Mutating a nanobody against a STAS-like protein

The target was a STAS-like domain-containing protein from Gammaproteobacteria: MSEKIAEFDIGIDFNAFPGGRFIADGPASGEEFRDQHLARLVAENDKVVIYFDNAMGYGSSFLEEAFGGLVRKKIIAREELLKKLDLRTEQDSVKNSVIEYIKKA

The starting nanobody, numbered sequentially like the target, was: EVQLVESGGGLVQPGGSLRLSCAASGFTDDAGYASWVRQAPGKGLEWVSYIDDDGSYTNYADSVKGRFTISRDNSKNTLYLQMNSLRAEDTASYYCAREDLGDDGKLVWGQGTLVTVSS

Here is the predicted structure of the unmutated complex.
Amino acid sequence: MSEKIAEFDIGIDFNAFPGGRFIADGPASGEEFRDQHLARLVAENDKVVIYFDNAMGYGSSFLEEAFGGLVRKKIIAREELLKKLDLRTEQDSVKNSVIEYIKKA
Amino acid sequence: EVQLVESGGGLVQPGGSLRLSCAASGFTDDAGYASWVRQAPGKGLEWVSYIDDDGSYTNYADSVKGRFTISRDNSKNTLYLQMNSLRAEDTASYYCAREDLGDDGKLVWGQGTLVTVSS
């Protein structure tokens, strides 16, 4: 069987200016990104490659809600998510934060 | 109340330089990421530059790379944009925006400062 791989570029496919935590806080939130894109990507694919570096930058609230929120809302199990995600960025702090938020959720 | 106030805009000739400042007040957190965003007359918003919370990572739009430098002094709660080799197309209102970690990472915007590059 072939492995199903999706690729998603946050800055191009979602928004170049990621916002805060919740939809109620404004556009391009971590909640919005999770609910409109990320939840489906992880549910429908064996591997999900996420590119970070075409967005302007990220806040901790965005990253925690999007990625930690997948585990917290029980969309995918923590260990499965850690194995499924391939985080592509030159920003080690972004990559390490996402991994930490998933582990702590 | 949280507030961002930009200053340093003005009229400058092509090839000139300006330094913009953005003073933050009322934030309860240490620091969040910050950005400069501009809007030319009759145009939409254009992202200009980003700086992370401690200044170790910066990012720029291709249109300003090599000419503009973002920096911050967290001891003064101030963000800067050094603009060199200014061109007519840099004419815009320049806004700073900063993450408010005390309010779920909401982005707070300043009122803007006008930069006019004209011969």
């Amino acid at each position: 069987m072939s492995e199903k791989i999706a690729e998603f570029d946050i800055g191009i496919d979602f928004n170049a200016f990621p916002g805060g935590r919740f939809i109620a806080d404004g556009p391009a939130s971590g909640e919005e990104f999770r609910d409109q894109h990320l939840a489906r990507l992880v549910a429908e694919n064996d591997k999900v490659v996420i590119y970070f570096d075409n967005a302007m930058g990220y806040g901790s609230s965005f990253l925690e809600e999007a990625f930690g929120g997948l585990v917290r809302k029980k969309i995918i199990a923590r260990e499965e998510l850690l194995k499924k995600l391939d985080l592509r960025t030159e920003q080690d702090s972004v990559k390490n934060s996402v991994i930490e938020y998933i582990k702590k959720a | 109340e949280v507030q961002l106030v930009e200053s340093g805009g003005g009229l400058v000739q092509p090839g000139g330089s300006l330094r913009l400042s953005c003073a933050a007040s009322g934030f309860t957190d240490d620091a969040g990421y910050a950005s400069w965003v501009r809007q030319a007359p009759g145009k939409g918003l254009e992202w200009v530059s980003y700086i992370d919370d401690d200044g170790s990572y910066t990012n720029y739009a291709d249109s300003v790379k090599g000419r503009f430098t973002i920096s911050r002094d967290n001891s003064k709660n101030t963000l800067y944009l050094q603009m060199n080799s200014l061109r007519a197309e840099d004419t815009a209102s320049y806004y700073c925006a900063r993450e408010d970690l005390g309010d779920d990472g909401k982005l707070v915007w300043g009122q803007g400062t006008l930069v006019t590059v004209s011969s």

Every structure and effect on binding described here was computed, not measured.

The first candidate carried Y50H/E99T. The nanobody's Tyr50, in CDR2, lay against target Met56 and Gly57, while Glu99, in CDR3, touched target Gly59 and hydrogen-bonded to the Ser60 backbone. It ranked far lower than the starting design, which remained the template. No reliable complex emerged, and the two mutations could not be judged separately.

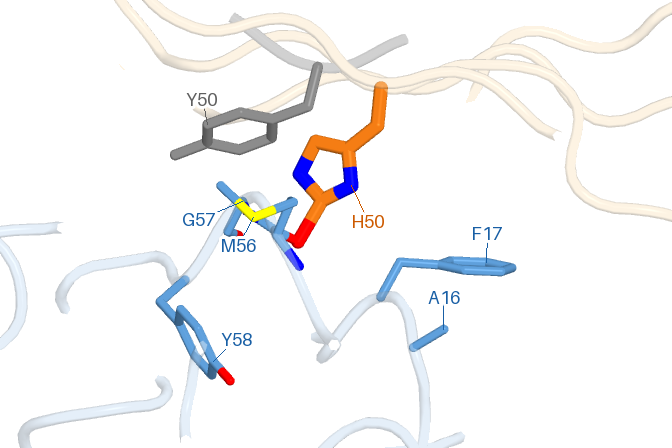
Y50H near target Met56, Gly57 and Tyr58, with the old side chain gray, the new one orange and target residues blue. The close-ups each come from a single predicted structure, whose polar contacts are dashed; the text goes by what most predictions agree on, which may be fewer bonds.

Y50F alone removed the hydroxyl from the same ring beside target Met56 and Gly57. Predicted affinity increased greatly, and this became the template. Phe50 kept both contacts and added target Tyr58. Nanobody Glu99 gained a hydrogen bond to target Ser61 but left Gly59, and nanobody Tyr33 left target Tyr58. The hydroxyl had probably been costly to bury without a bonding partner.

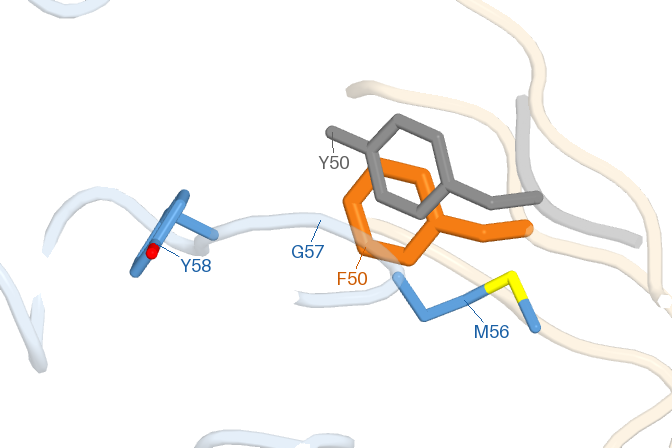
Y50F with target Met56, Gly57 and Tyr58.

Next came N59Q/D104E. In CDR2, Asn59 touched target Met56 and hydrogen-bonded to its backbone. In CDR3, Asp104 bonded backbone to backbone with target Arg21, leaned on Phe22 and sat near the similarly charged Asp25. The candidate was a far poorer predicted binder. Gln59 still touched Met56 but lost the hydrogen bond, and Glu104 kept Phe22 with an altered bond to Arg21. The longer side chains may have fitted badly, even though nanobody Trp47 and Tyr57 gained contacts with Met56.

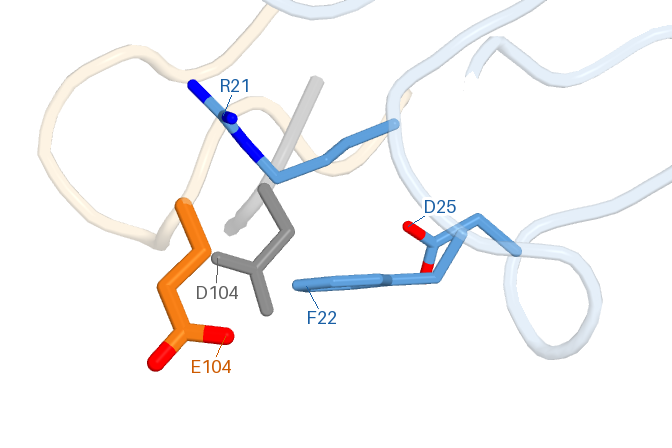
D104E with target Arg21, Phe22 and Asp25.

D53E lengthened a CDR2 residue that had no lasting contact with the target. The ranking hardly moved, and the template stayed. Glu53 only grazed target Ser60, apparently too lightly to matter.

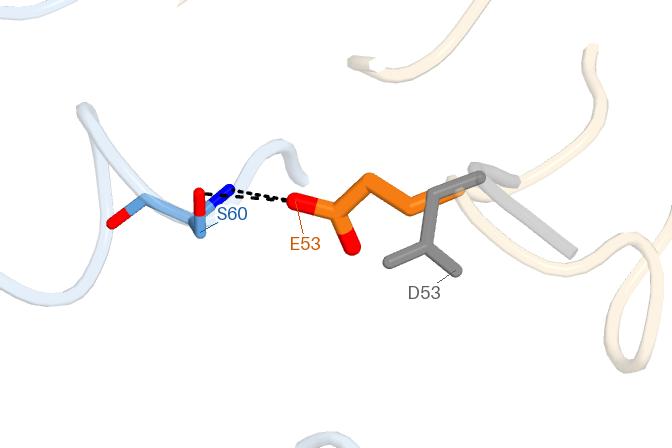
D53E beside target Ser60.

Y57A/E99Y replaced CDR2's Tyr57, which rested on target Gln91, and the glutamate bonded to target Ser61. The pair was computed to be strongly unfavorable. The nanobody could not be placed with confidence, perhaps because one ring was missing or the other found no room.

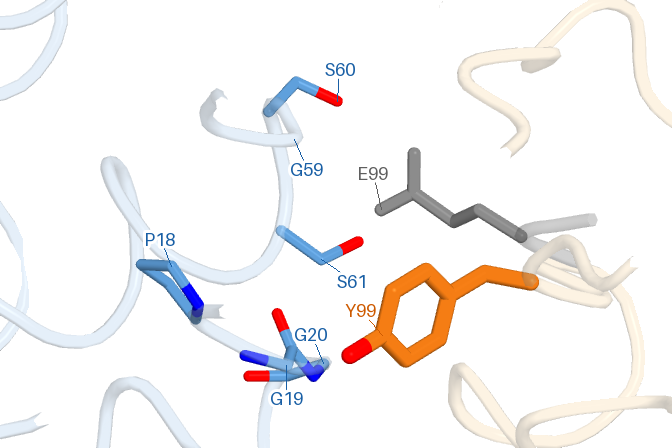
E99Y laid onto the template's pose, near target Gly59, Ser60 and Ser61.

N59S/E99D shortened the two side chains that hydrogen-bonded to target Met56 and Ser61. Predicted affinity decreased sharply. There was no dependable structure to inspect, but since aspartate preserves the charge, lost reach at either position was a plausible cause.

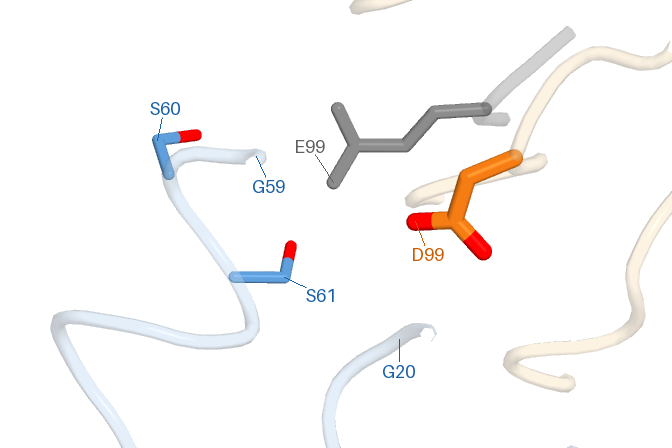
E99D laid onto the template's pose, near target Gly20, Ser60 and Ser61.

F50Q/Y57F altered both the ring lying along target Met56 to Tyr58 and the ring on target Gln91. This candidate ranked far lower, with no settled binding mode. Polar glutamine seemed a poor substitute for a flat hydrophobic surface, though it was not tested alone.

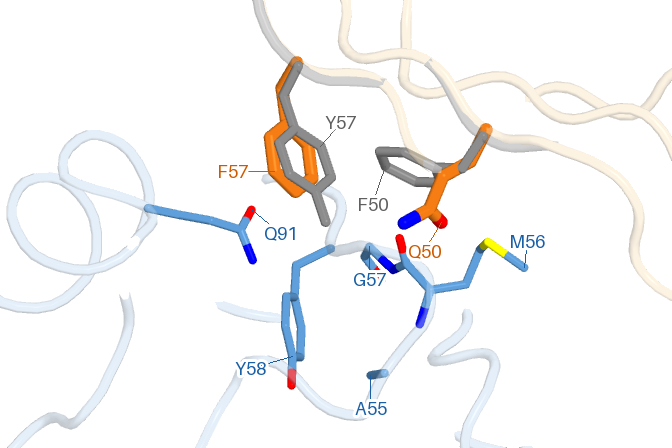
F50Q/Y57F laid onto the template's pose, with target Met56, Tyr58 and Gln91.

A31D put a charge on a CDR1 position without steady target contact. Predicted binding was essentially unchanged, and the mutation was not kept. Asp31 found no partner either, which probably explained the indifference.

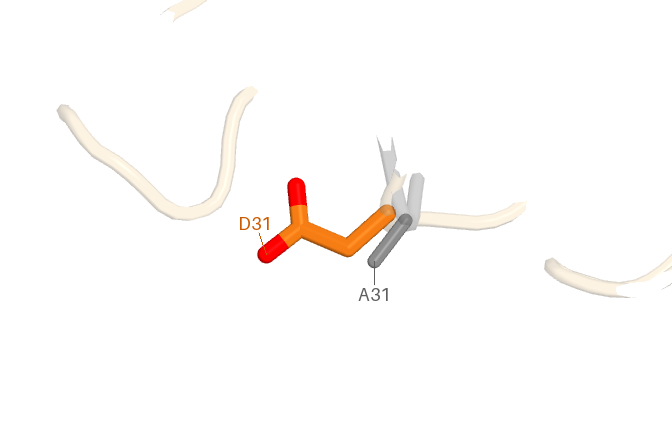
A31D, with no target residue close enough to draw.

F50Y/G105E restored the hydroxyl near target Met56 to Tyr58 and replaced a CDR3 glycine that brushed target Gly20 and Ser61. It was predicted to diminish binding severely, and the geometry became uncertain. Tyrosine had already ranked below phenylalanine here, and glutamate may also have crowded the loop.

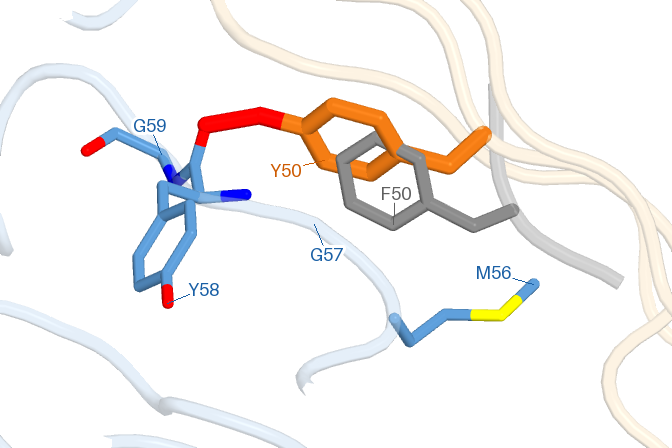
F50Y with target Met56 through Gly59.

E99Y then appeared alone, replacing the hydrogen-bond partner of target Ser61. It ranked far lower and gave no trustworthy complex. This mutation was therefore damaging even without Y57A, probably because a bulky ring could not reproduce glutamate's polar contact.

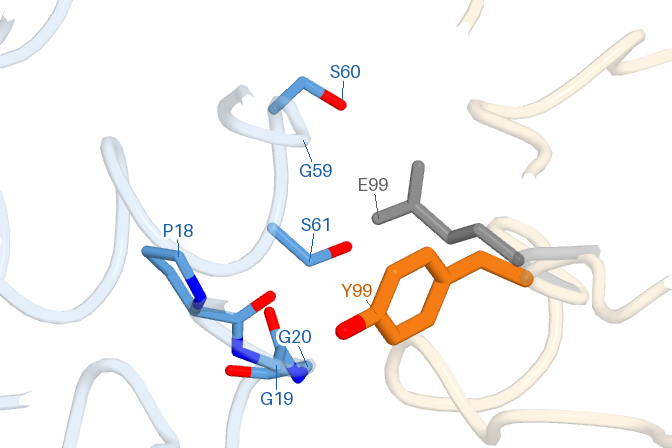
E99Y laid onto the template's pose, with target Pro18 through Gly20 and Gly59 through Ser61.

Y33N/D104R exchanged the CDR1 ring on target Gly59 and the aspartate beside target Arg21, Phe22 and Asp25. The result was a much poorer predicted binder with no clear placement. Arginine might have been expected to attract Asp25, but its bulk or the missing ring may have outweighed that.

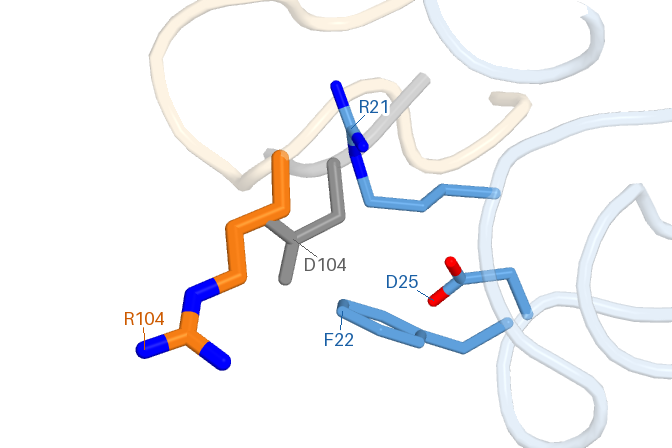
D104R with target Arg21, Phe22 and Asp25.

N59F/E99M put hydrophobic side chains where the nanobody hydrogen-bonded to target Met56 and Ser61. Predicted affinity decreased steeply. No contacts could be assigned reliably, though neither replacement has the polar groups that made those bonds.

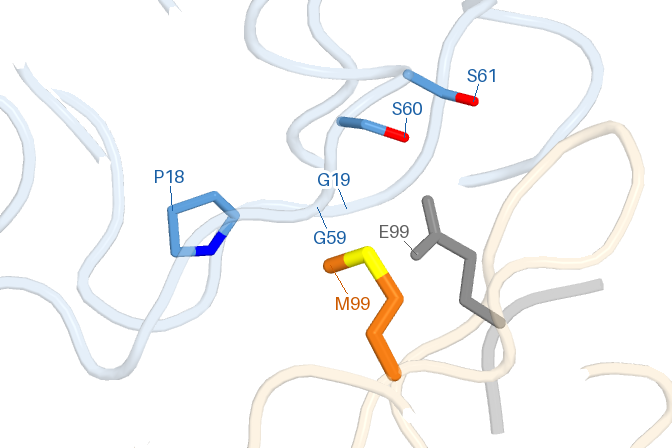
E99M near target Gly59, Ser60 and Ser61.

Y57Q/E99S substituted smaller polar residues for the ring on target Gln91 and the glutamate at target Ser61. This was computed to be highly unfavorable, leaving the complex ill defined. Polarity alone apparently could not replace the ring's surface, the glutamate's reach and charge, or both.

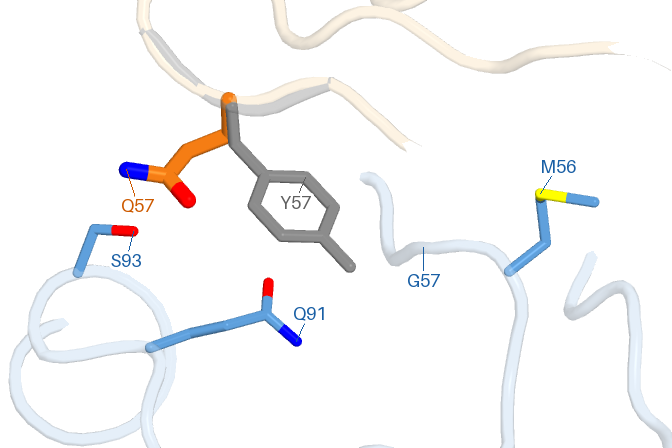
Y57Q laid onto the template's pose, near target Met56 and Gln91.

Y33W/F50Y enlarged the ring on target Gly59 and returned tyrosine to the patch from target Met56 to Tyr58. The candidate ranked far lower, without a convincing pose. The hydroxyl was again a suspect, so tryptophan's own effect remained unknown.

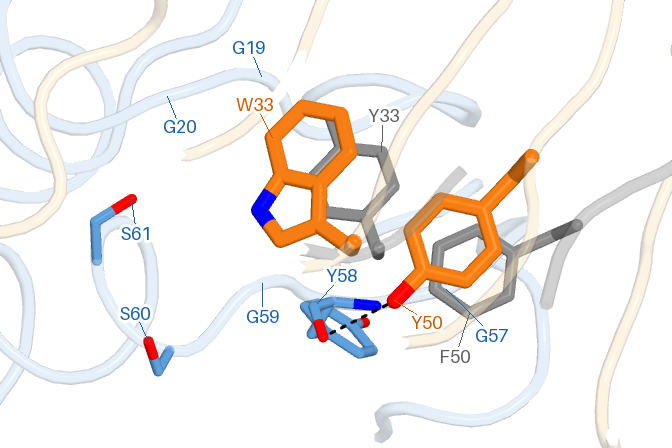
Y33W/F50Y near target Gly57, Tyr58 and Gly59.

D100Y/D104N removed two negative charges from CDR3. Asp100 had no stable contact, whereas Asp104 engaged target Arg21 and Phe22 close to Asp25. The pair was predicted to boost binding and became the template. Tyr100 still had no regular partner, while Asn104 kept the backbone bond and the Phe22 contact and also nestled against Arg21. Relief of repulsion from Asp25 was a plausible reason, although nanobody Asp103 now sat near that charge and neither mutation was isolated.

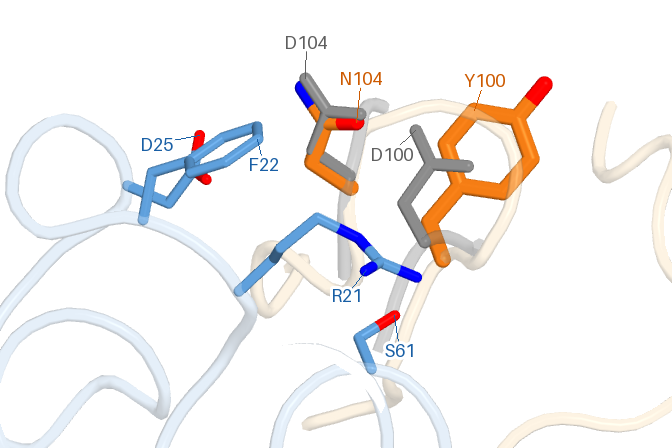
D100Y/D104N with target Arg21, Phe22, Asp25 and Ser61.

L101N/N104G changed a CDR3 leucine that skimmed target Ser60 and Ser61, along with the new asparagine on target Arg21 and Phe22. It ranked lower than the template. Asn101 touched as lightly as leucine had, and Gly104 made only glancing contacts. Nanobody Gly105 took over the backbone bond to Arg21, Glu99 bonded to the Ser61 backbone, and Asp103 was no longer near target Asp25. Lost packing or a floppier loop probably outweighed these compensations.

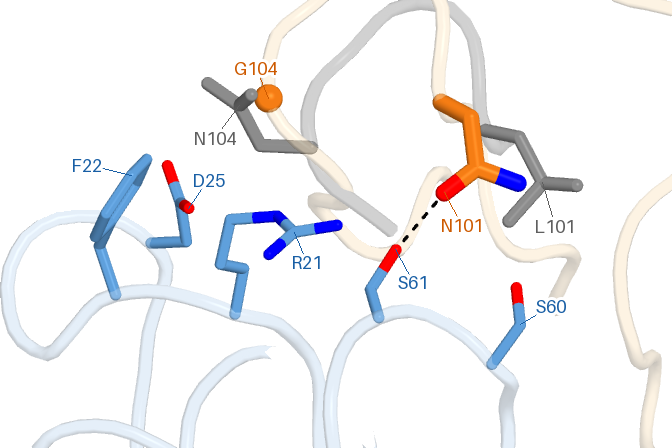
L101N/N104G with target Arg21, Phe22, Ser60 and Ser61.

Y33F/Y57F took the hydroxyls off the rings touching target Gly59 and Gln91. This was a better predicted binder, and it became the template. Both phenylalanines kept the same partners, so the contacts did not explain the gain, though plain rings may have been easier to bury.

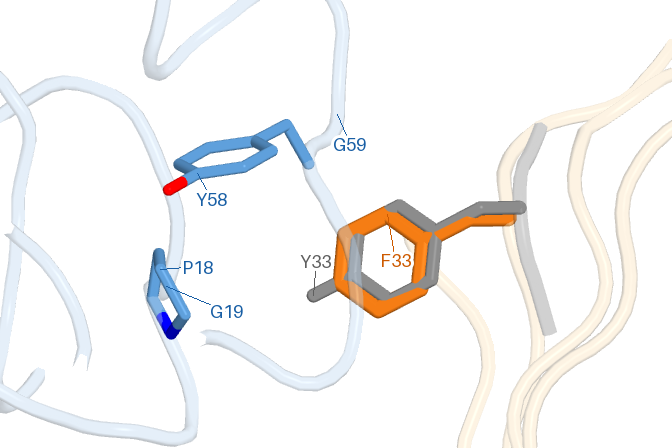
Y33F with target Pro18, Gly19, Tyr58 and Gly59.

F57L swapped the ring on target Gln91 for a branched hydrophobic side chain. Predicted affinity decreased greatly. Leu57 scarcely reached Gln91, suggesting that this position needed a broad aromatic face as well as hydrophobicity.

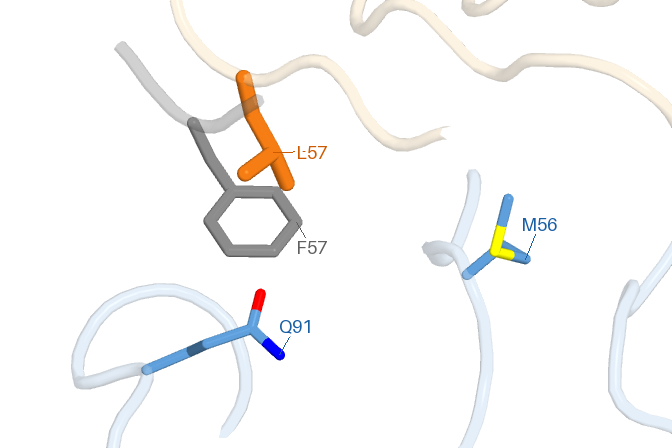
F57L with target Met56 and Gln91.

The best design combined Y33F/Y50F/Y57F/D100Y/D104N and ranked far higher than the start, with a confidently predicted interface. Its sequence was: EVQLVESGGGLVQPGGSLRLSCAASGFTDDAGFASWVRQAPGKGLEWVSFIDDDGSFTNYADSVKGRFTISRDNSKNTLYLQMNSLRAEDTASYYCAREYLGDNGKLVWGQGTLVTVSS

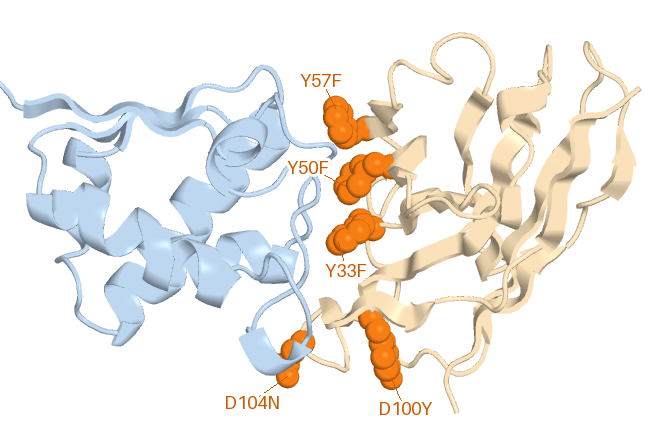
The final complex, with the target pale blue, the nanobody pale orange and side chains that differ from the start as orange spheres.

Against this target, the predictions favored three phenylalanines on the nanobody: Phe33 on target Gly59, Phe50 along target Met56 to Tyr58, and Phe57 on target Gln91. Single mutations supported phenylalanine over tyrosine at 50 and over leucine at 57, while the evidence at 33 came only from pairs. Framework Trp47 rested on target Phe17 but was never varied.

Among the nanobody's polar residues, the predictions favored Asn59 for the backbone of target Met56 and neutral Asn104, introduced together with Tyr100, beside target Arg21, Phe22 and Asp25. They also favored keeping Glu99: although it was not among the final design's steady contacts, every candidate that replaced it ranked far lower. The clearest things to avoid were tyrosine at 50 or 99 and loss of the ring at 57. With less certainty, because the mutations came in pairs, the predictions also argued against resizing Asn59 or placing a long charged side chain or glycine at 104.